A single tyrosine stood out at the binding site on pheromone-binding protein 2 from Ditrysia, just beyond a hydrophobic helix near the N-terminus. The site also included a polar patch and a C-terminal helix mixing acidic and nonpolar residues. An 80-residue minibinder was mutated against this surface, and each variant was compared with the best design so far, the incumbent. Nothing was measured; all structures and outcomes were computational predictions.

Target sequence: MMNHKELVLFAVVCLSLYQAVEPSQDVVKDMSLNFRKGLDACKKELNLPDTINSDFNRFWNDDHVVTNRDTGCAIMCLSSKLELVSDTGLHHGNTLEYAKQHGADDTVAQQIVDLLHSCAQAVPDLEDPCLKVLEWAKCFKAEIHKLNWAPSAEVMAAEMLAEV

Starting binder sequence: NKALKAEYADLERKLAIIEAKLSDLIKKYDENGGYTPEEQEMYDMTLLGIGYVKRRMPKVKLAQFAMEILEKATGIKFNN

The two are predicted to dock like this:
Amino acid sequence: MMNHKELVLFAVVCLSLYQAVEPSQDVVKDMSLNFRKGLDACKKELNLPDTINSDFNRFWNDDHVVTNRDTGCAIMCLSSKLELVSDTGLHHGNTLEYAKQHGADDTVAQQIVDLLHSCAQAVPDLEDPCLKVLEWAKCFKAEIHKLNWAPSAEVMAAEMLAEV
Amino acid sequence: NKALKAEYADLERKLAIIEAKLSDLIKKYDENGGYTPEEQEMYDMTLLGIGYVKRRMPKVKLAQFAMEILEKATGIKFNN
Repeated sequence: MMNHKELVLFAVVCLSLYQAVEPSQDVVKDMSLNFRKGLDACKKELNLPDTINSDFNRFWNDDHVVTNRDTGCAIMCLSSKLELVSDTGLHHGNTLEYAKQHGADDTVAQQIVDLLHSCAQAVPDLEDPCLKVLEWAKCFKAEIHKLNWAPSAEVMAAEMLAEV
Repeated sequence: NKALKAEYADLERKLAIIEAKLSDLIKKYDENGGYTPEEQEMYDMTLLGIGYVKRRMPKVKLAQFAMEILEKATGIKFNN
């Protein structure tokens, strides 16, 4: 028969197992799910092939490398539709609010925006804007993974499949 | 409690949707003798999503049970 301390310890262990997901992973997950909603429109506007869908489905997978220029074009289109970029680069205020709309507190939202600015400065000075945006996205992906904020492939799969 | 029940219901909804997609993919495989590359990716994603939901659902149930144990152990009831 379990005593009071044993019962409480058992309950604490069970609750600890429940809390496996980092809150910032939920922020990045929700931003990503929203960001991709315009993909069909961008594919039609830019006449992009359905083969880019795999890059958006697998974006956060550790072993997936995005090399397709068309995906870079799509990311640029999506960013513009959400007003996260302008002719002069990243829109700081809109991007900060975008992160907050998806559950980021002030600290996390500022860190996300700072990473996007830092990646914009770190990417090669490419003439092709689609390739430049692709390198920007790859830098951001790597930095988010370093923070352990990337949503897992299984969580992304479940969320994307449950969208009607 | 209320939040845990809502999460479990949402997981049940997701599982039903994803299992229906798996059933359709299996029918396509049986009819066509294989998958296109796009269908193969969708099949792999479907298995991955099902795996997640099936592992998460028992954790949510255990958390519900743990909350009941804590109420009993403390003598405090939080039921409306």

All mutations were in the binder, whose first and second helices both met the target.

## Variant 1

With p.Arg13Ala in helix 1 and p.Ile69Lys in helix 2, the predicted interface was less stable. Arg13 had only grazed target Ala162, whereas Ile69 had packed against target Leu7, Phe10 and Ala11. Lys69 kept just Leu7. A charge on this nonpolar patch was the likelier cause, although the mutations were not separated.

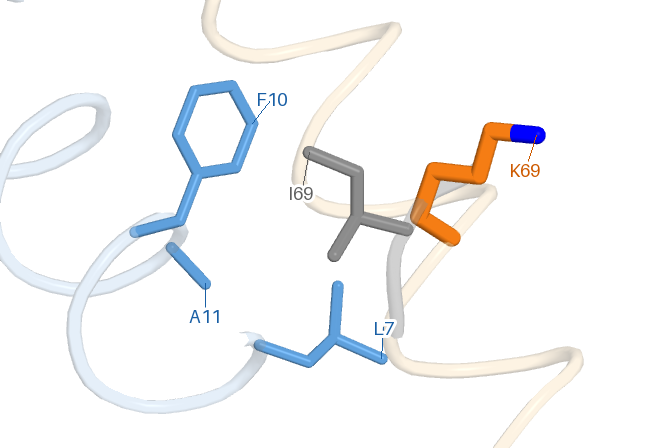
Binder p.Ile69Lys beside target Leu7, Phe10 and Ala11, with the old side chain gray, the new one orange and target residues blue. Dashes in these pictures mark polar contacts in a single prediction; a bond that most other predictions lack is treated as absent in the text.

## Variant 2

For p.Met45Lys in helix 2, the computed call was far worse. Met45 had rested on target Asn57, Ala157 and Met160. The lysine hydrogen-bonded to Asn57 and reached Leu161, but left Met160 and lay near target Arg36. Repulsion and partial burial of the charge probably outweighed the new bond.

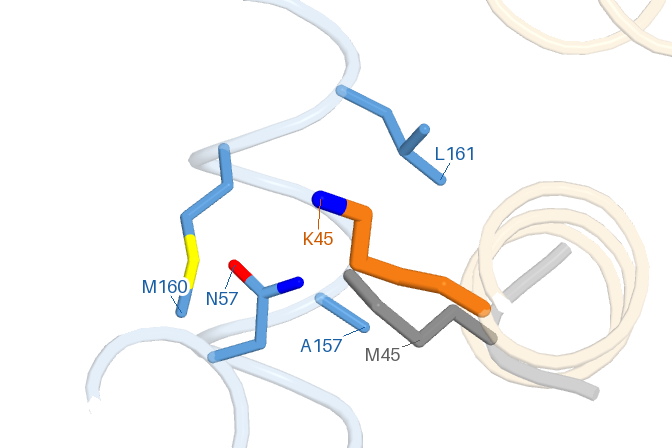
Binder p.Met45Lys with target Asn57, Ala157, Met160 and Leu161.

## Variant 3

Together, p.Leu4Asn in helix 1 and p.Glu41Asn in helix 2 pushed predicted binding sharply downward. Leu4 had packed on target Tyr18, while Glu41 had formed a hydrogen bond with target Ser54 and a salt bridge with Arg58. The variant could not be placed reliably, leaving its contacts and each mutation's share unknown.

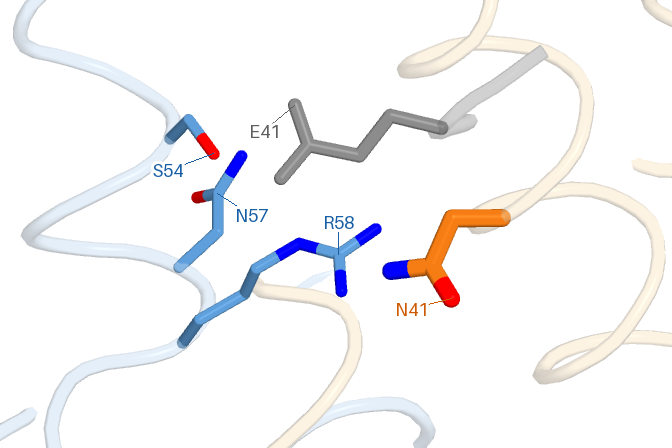
Binder p.Glu41Asn, laid onto the earlier pose, with target Ser54, Asn57 and Arg58.

## Variant 4

Under p.Ala63Met in helix 2, the modelled interface became neither stronger nor weaker. Methionine kept the alanine's contact with target Tyr18 and added Leu15. The position apparently had room for a longer side chain but did not reward it.

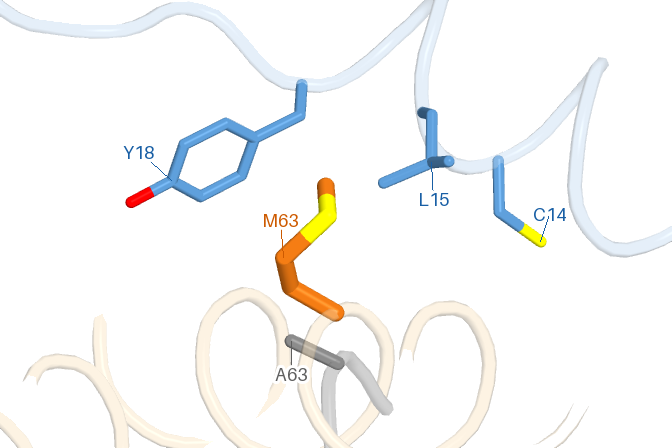
Binder p.Ala63Met with target Cys14, Leu15 and Tyr18.

## Variant 5

After p.Tyr52Leu and p.Arg55Lys, both in helix 2, the interface was predicted to be much less stable. Leu52 still touched target Glu154 and Val155, but Lys55 did not reproduce the arginine's salt bridge to Glu154. Binder Lys21 and Leu48 also lost contacts, suggesting a wider loosening along the target's C-terminal helix.

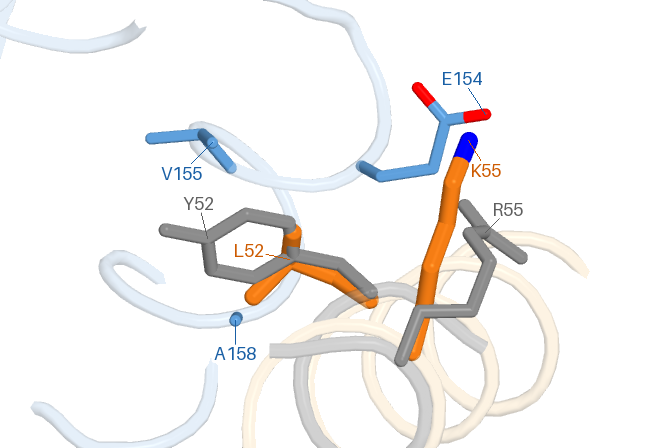
Binder p.Tyr52Leu and p.Arg55Lys with target Glu154, Val155 and Ala158.

## Variant 6

The prediction for p.Val60Asp with p.Leu62Phe, both in helix 2, was far worse. Asp60 gave up the valine's packing on target Tyr18, and Phe62 met target Ser16 where leucine had skimmed Cys14. The binder shifted, and its Leu4 and Glu7 also left Tyr18. Either the new charge or the added bulk could have displaced it.

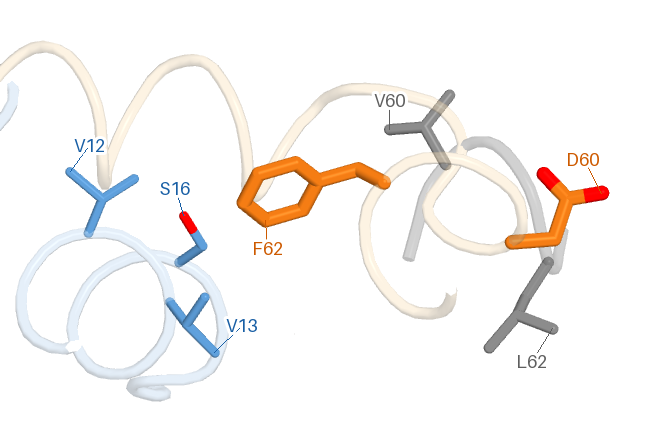
Binder p.Leu62Phe and p.Val60Asp, with the old binder laid onto the new pose, near target Val12, Val13 and Ser16.

## Variant 7

Essentially, p.Ile69Val left predicted binding where it was. The shorter side chain lost target Phe10 but retained Leu7 and Ala11. Alongside the lysine variant, this suggested that nonpolar character mattered more here than reach. The starting design remained the incumbent.

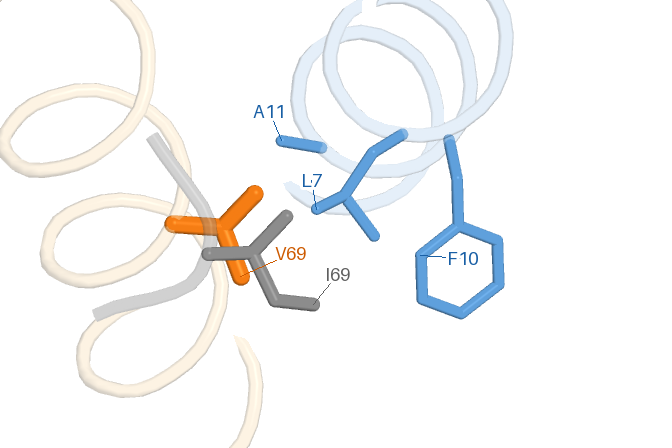
Binder p.Ile69Val with target Leu7, Phe10 and Ala11.

## Variant 8

Under p.Gly49Ala in helix 2, the computed interface became stronger. Glycine had made only marginal contact, whereas alanine packed against target Ala157 and Ala158, and neighbouring Leu48 let go of Ala157. The methyl group plausibly filled a small gap, and alanine also favours a helix more than glycine does. This variant became the incumbent.

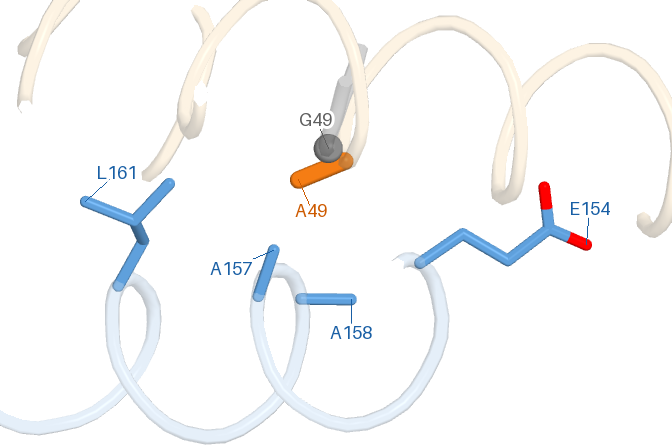
Binder p.Gly49Ala with target Glu154, Ala157, Ala158 and Leu161.

## Variant 9

The interface after p.Met67Leu in helix 2 was predicted to be less stable. Met67 had packed on target Leu15, but leucine found no consistent partner. Although also hydrophobic, the branched side chain probably lacked methionine's reach and flexibility.

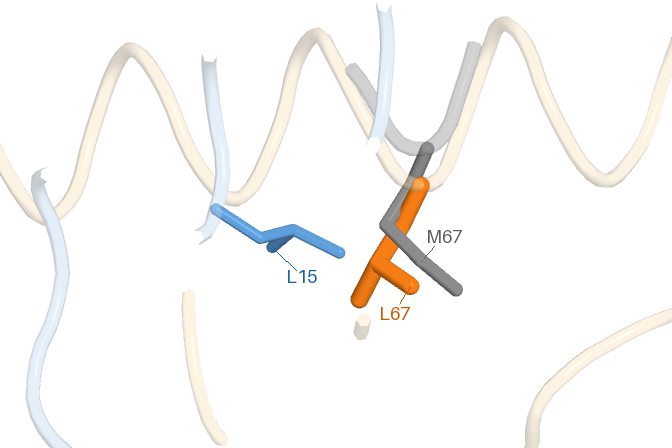
Binder p.Met67Leu with target Leu15.

## Variant 10

For p.Leu48Met in helix 2, the computed call was no real difference. Both side chains packed on target Ala153 and Glu154, so this shallow surface seemed to accept either shape.

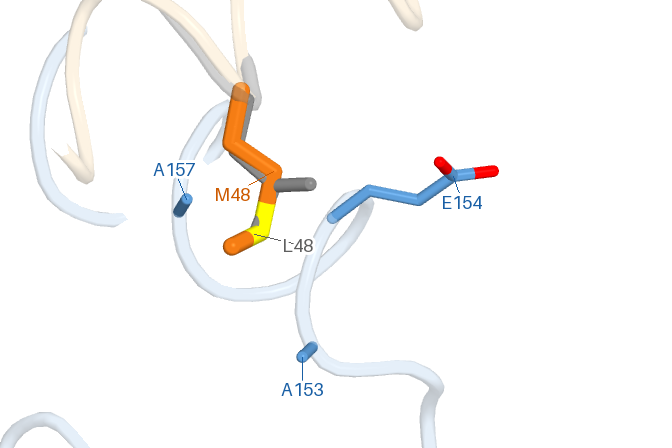
Binder p.Leu48Met with target Ala153, Glu154 and Ala157.

## Variant 11

On its own, p.Tyr52Leu drove predicted binding steeply downward. Leucine again touched target Glu154 and Val155, yet binder Arg55 lost its salt bridge to Glu154 and Leu48 lost target Ala153. The tyrosine ring may have held its neighbours in register. Its removal could therefore have accounted for variant 5 without any contribution from the lysine.

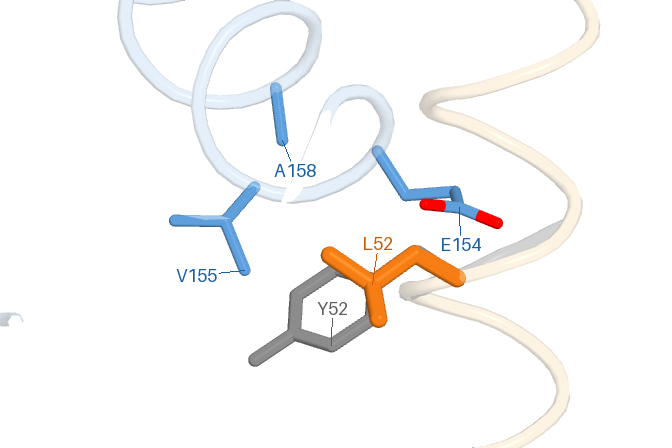
Binder p.Tyr52Leu with target Glu154, Val155 and Ala158.

## Variant 12

With p.Glu7Leu in helix 1 and p.Leu62Tyr in helix 2, the modelled interface was about as strong as before. Position 7 lost its hydrogen bond to target Tyr18, and position 62 went from packing on target Cys14 to brushing it. Neither contact appeared essential. Tolerance of a ring at 62 also cast suspicion on Asp60 in variant 6.

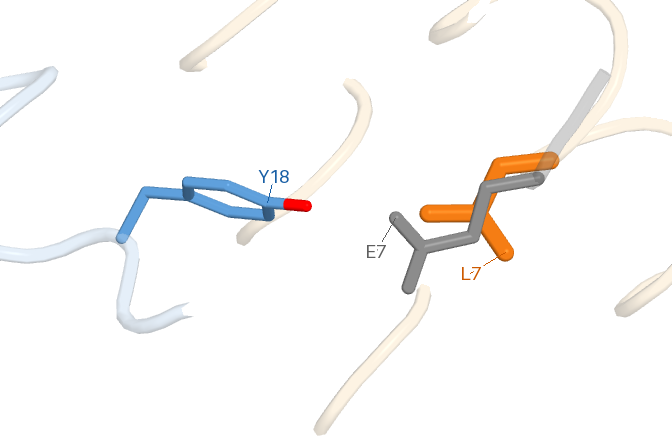
Binder p.Glu7Leu with target Tyr18.

## Variant 13

After p.Glu41Ile, the predicted interface was about as stable as the incumbent's. Isoleucine made only glancing contact with target Ser54 and Arg58, forfeiting both the hydrogen bond and the salt bridge. These bonds may have contributed little net energy, since water competes for polar groups.

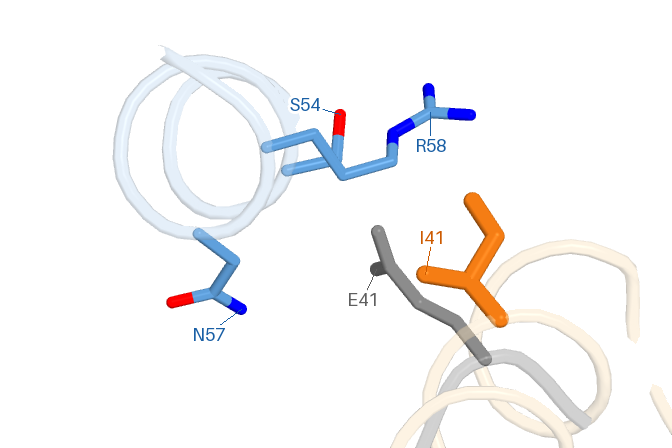
Binder p.Glu41Ile with target Ser54, Asn57 and Arg58.

## Variant 14

For p.Lys14Pro in helix 1 with p.Thr46Val in helix 2, the prediction was far worse. Lys14 had paired with target Glu159 and packed on Ala162, while Thr46 had scarcely reached target Leu161. No dependable binding geometry emerged. Proline, which removes the charge and disrupts helices, was the more probable cause, though it was not tested alone.

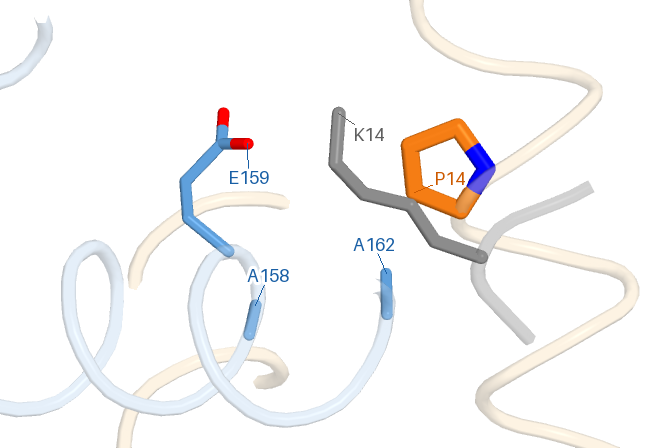
Binder p.Lys14Pro, laid onto the earlier pose, with target Ala158, Glu159 and Ala162.

## Variant 15

Combined, p.Glu41Ile and p.Leu48Trp moved predicted binding downward. Ile41 again lacked the glutamate's polar bonds, and Trp48 kept target Ala153 but lost Glu154. Because p.Glu41Ile alone had been neutral, the result pointed to tryptophan, which was perhaps too bulky to lie flat here.

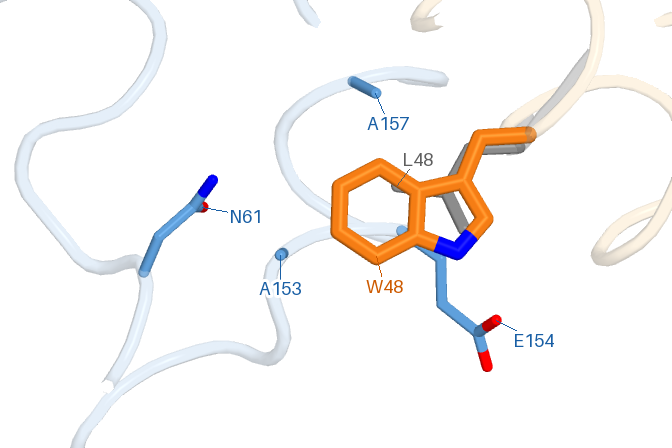
Binder p.Leu48Trp with target Asn61, Ala153, Glu154 and Ala157.

## Variant 16

Under p.Glu38Met and p.Ala66Gly, both in helix 2, the computed interface became stronger. Glu38 had hardly touched target Asn53, whereas Met38 packed on target Asp50. Gly66 surrendered the alanine's packing on target Ala11 and Leu15. Removing a negative charge near Asp50 may have helped, as may closer approach of the helices at the glycine, but neither mutation was isolated. Both were carried into the new incumbent.

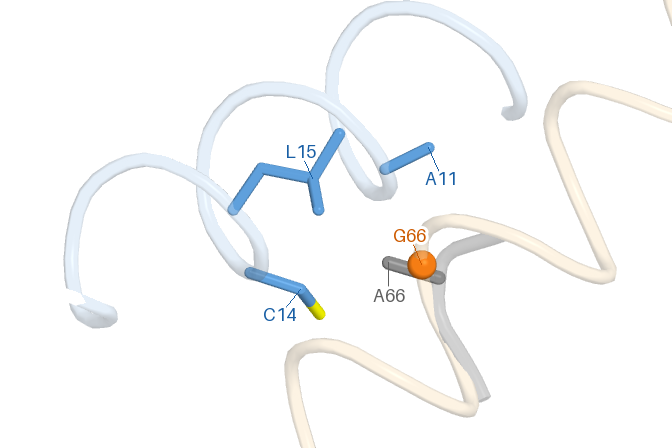
Binder p.Ala66Gly with target Ala11, Cys14 and Leu15.

## Variant 17

With p.Leu48Met and p.Met67Leu, the predicted interface was less stable. Met48 preserved the packing on target Ala153 and Glu154, while Leu67 nearly lost target Leu15. The earlier single mutations, neutral at 48 and unfavourable at 67, implicated the leucine.

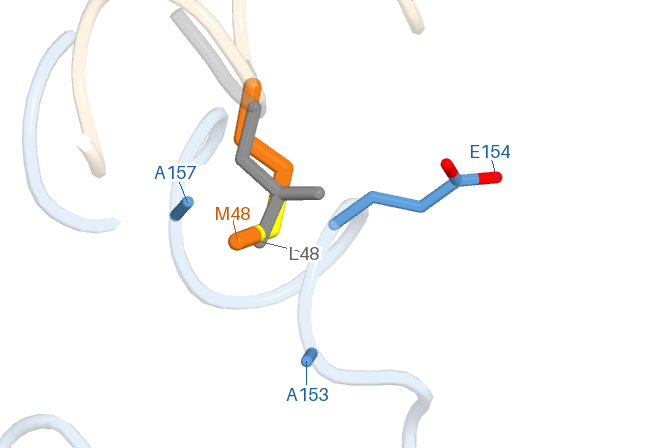
Binder p.Leu48Met with target Ala153, Glu154 and Ala157.

## Variant 18

For p.Glu41Asp with p.Arg56His, both in helix 2, the computed call was worse. Asp41 kept the salt bridge to target Arg58 but lost Ser54. His56 still packed on target Tyr18, but lacked the arginine's hydrogen bonds to that residue and to the Gln19 backbone. Since position 41 had tolerated isoleucine, the loss at 56 was the likelier cause.

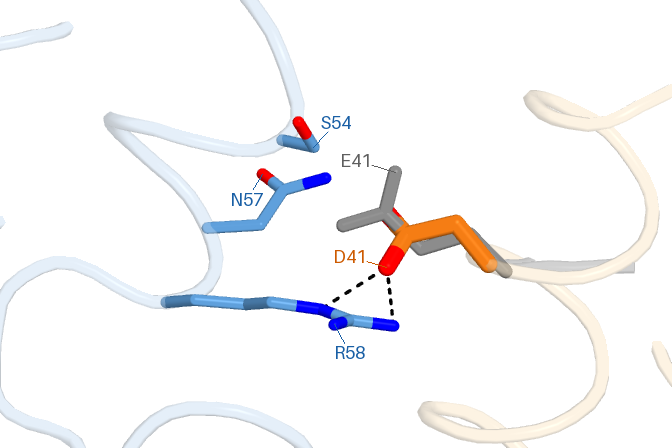
Binder p.Glu41Asp with target Ser54, Asn57 and Arg58.

## Final design and target preferences

Variant 16 was the best design overall, carrying p.Glu38Met, p.Gly49Ala and p.Ala66Gly. It was predicted to bind better than the starting design, and its interface was modelled with confidence.

Final binder sequence: NKALKAEYADLERKLAIIEAKLSDLIKKYDENGGYTPMEQEMYDMTLLAIGYVKRRMPKVKLAQFGMEILEKATGIKFNN

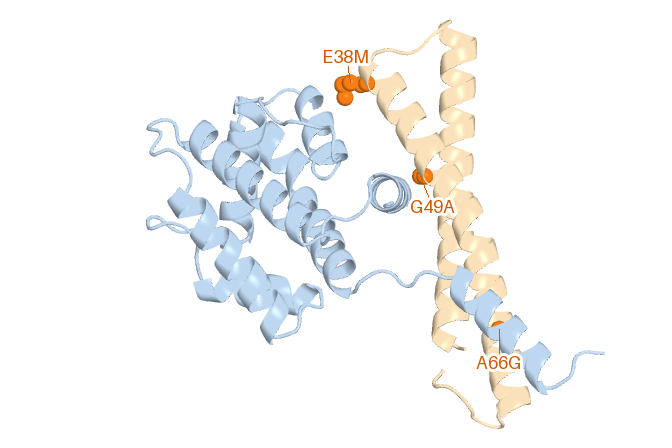
The final complex, with the target pale blue, the binder pale orange and side chains that differ from the start shown as orange spheres.

Along the target's C-terminal helix, the predictions favoured binder Tyr52 over leucine, a small alanine at 49, and leucine or methionine at 48. Methionine was preferred to lysine at 45. Binder Arg55 and Lys14 complemented target Glu154 and Glu159, although neither was mutated alone.

At the target's N-terminal helix, the predictions favoured nonpolar side chains, with Met67 reaching target Leu15 and isoleucine or valine at 69. Target Tyr18 was best served by retaining binder Leu4, Val60 and Arg56, on evidence from paired mutations only. Met38 and Gly66 were likewise supported only as a pair, while positions 7, 41, 62 and 63 each tolerated a substitution.

The predictions argued most directly against lysine at 45 and leucine at 52 or 67. Less directly, they discouraged charge at 60 or 69, tryptophan at 48 and proline within helix 1.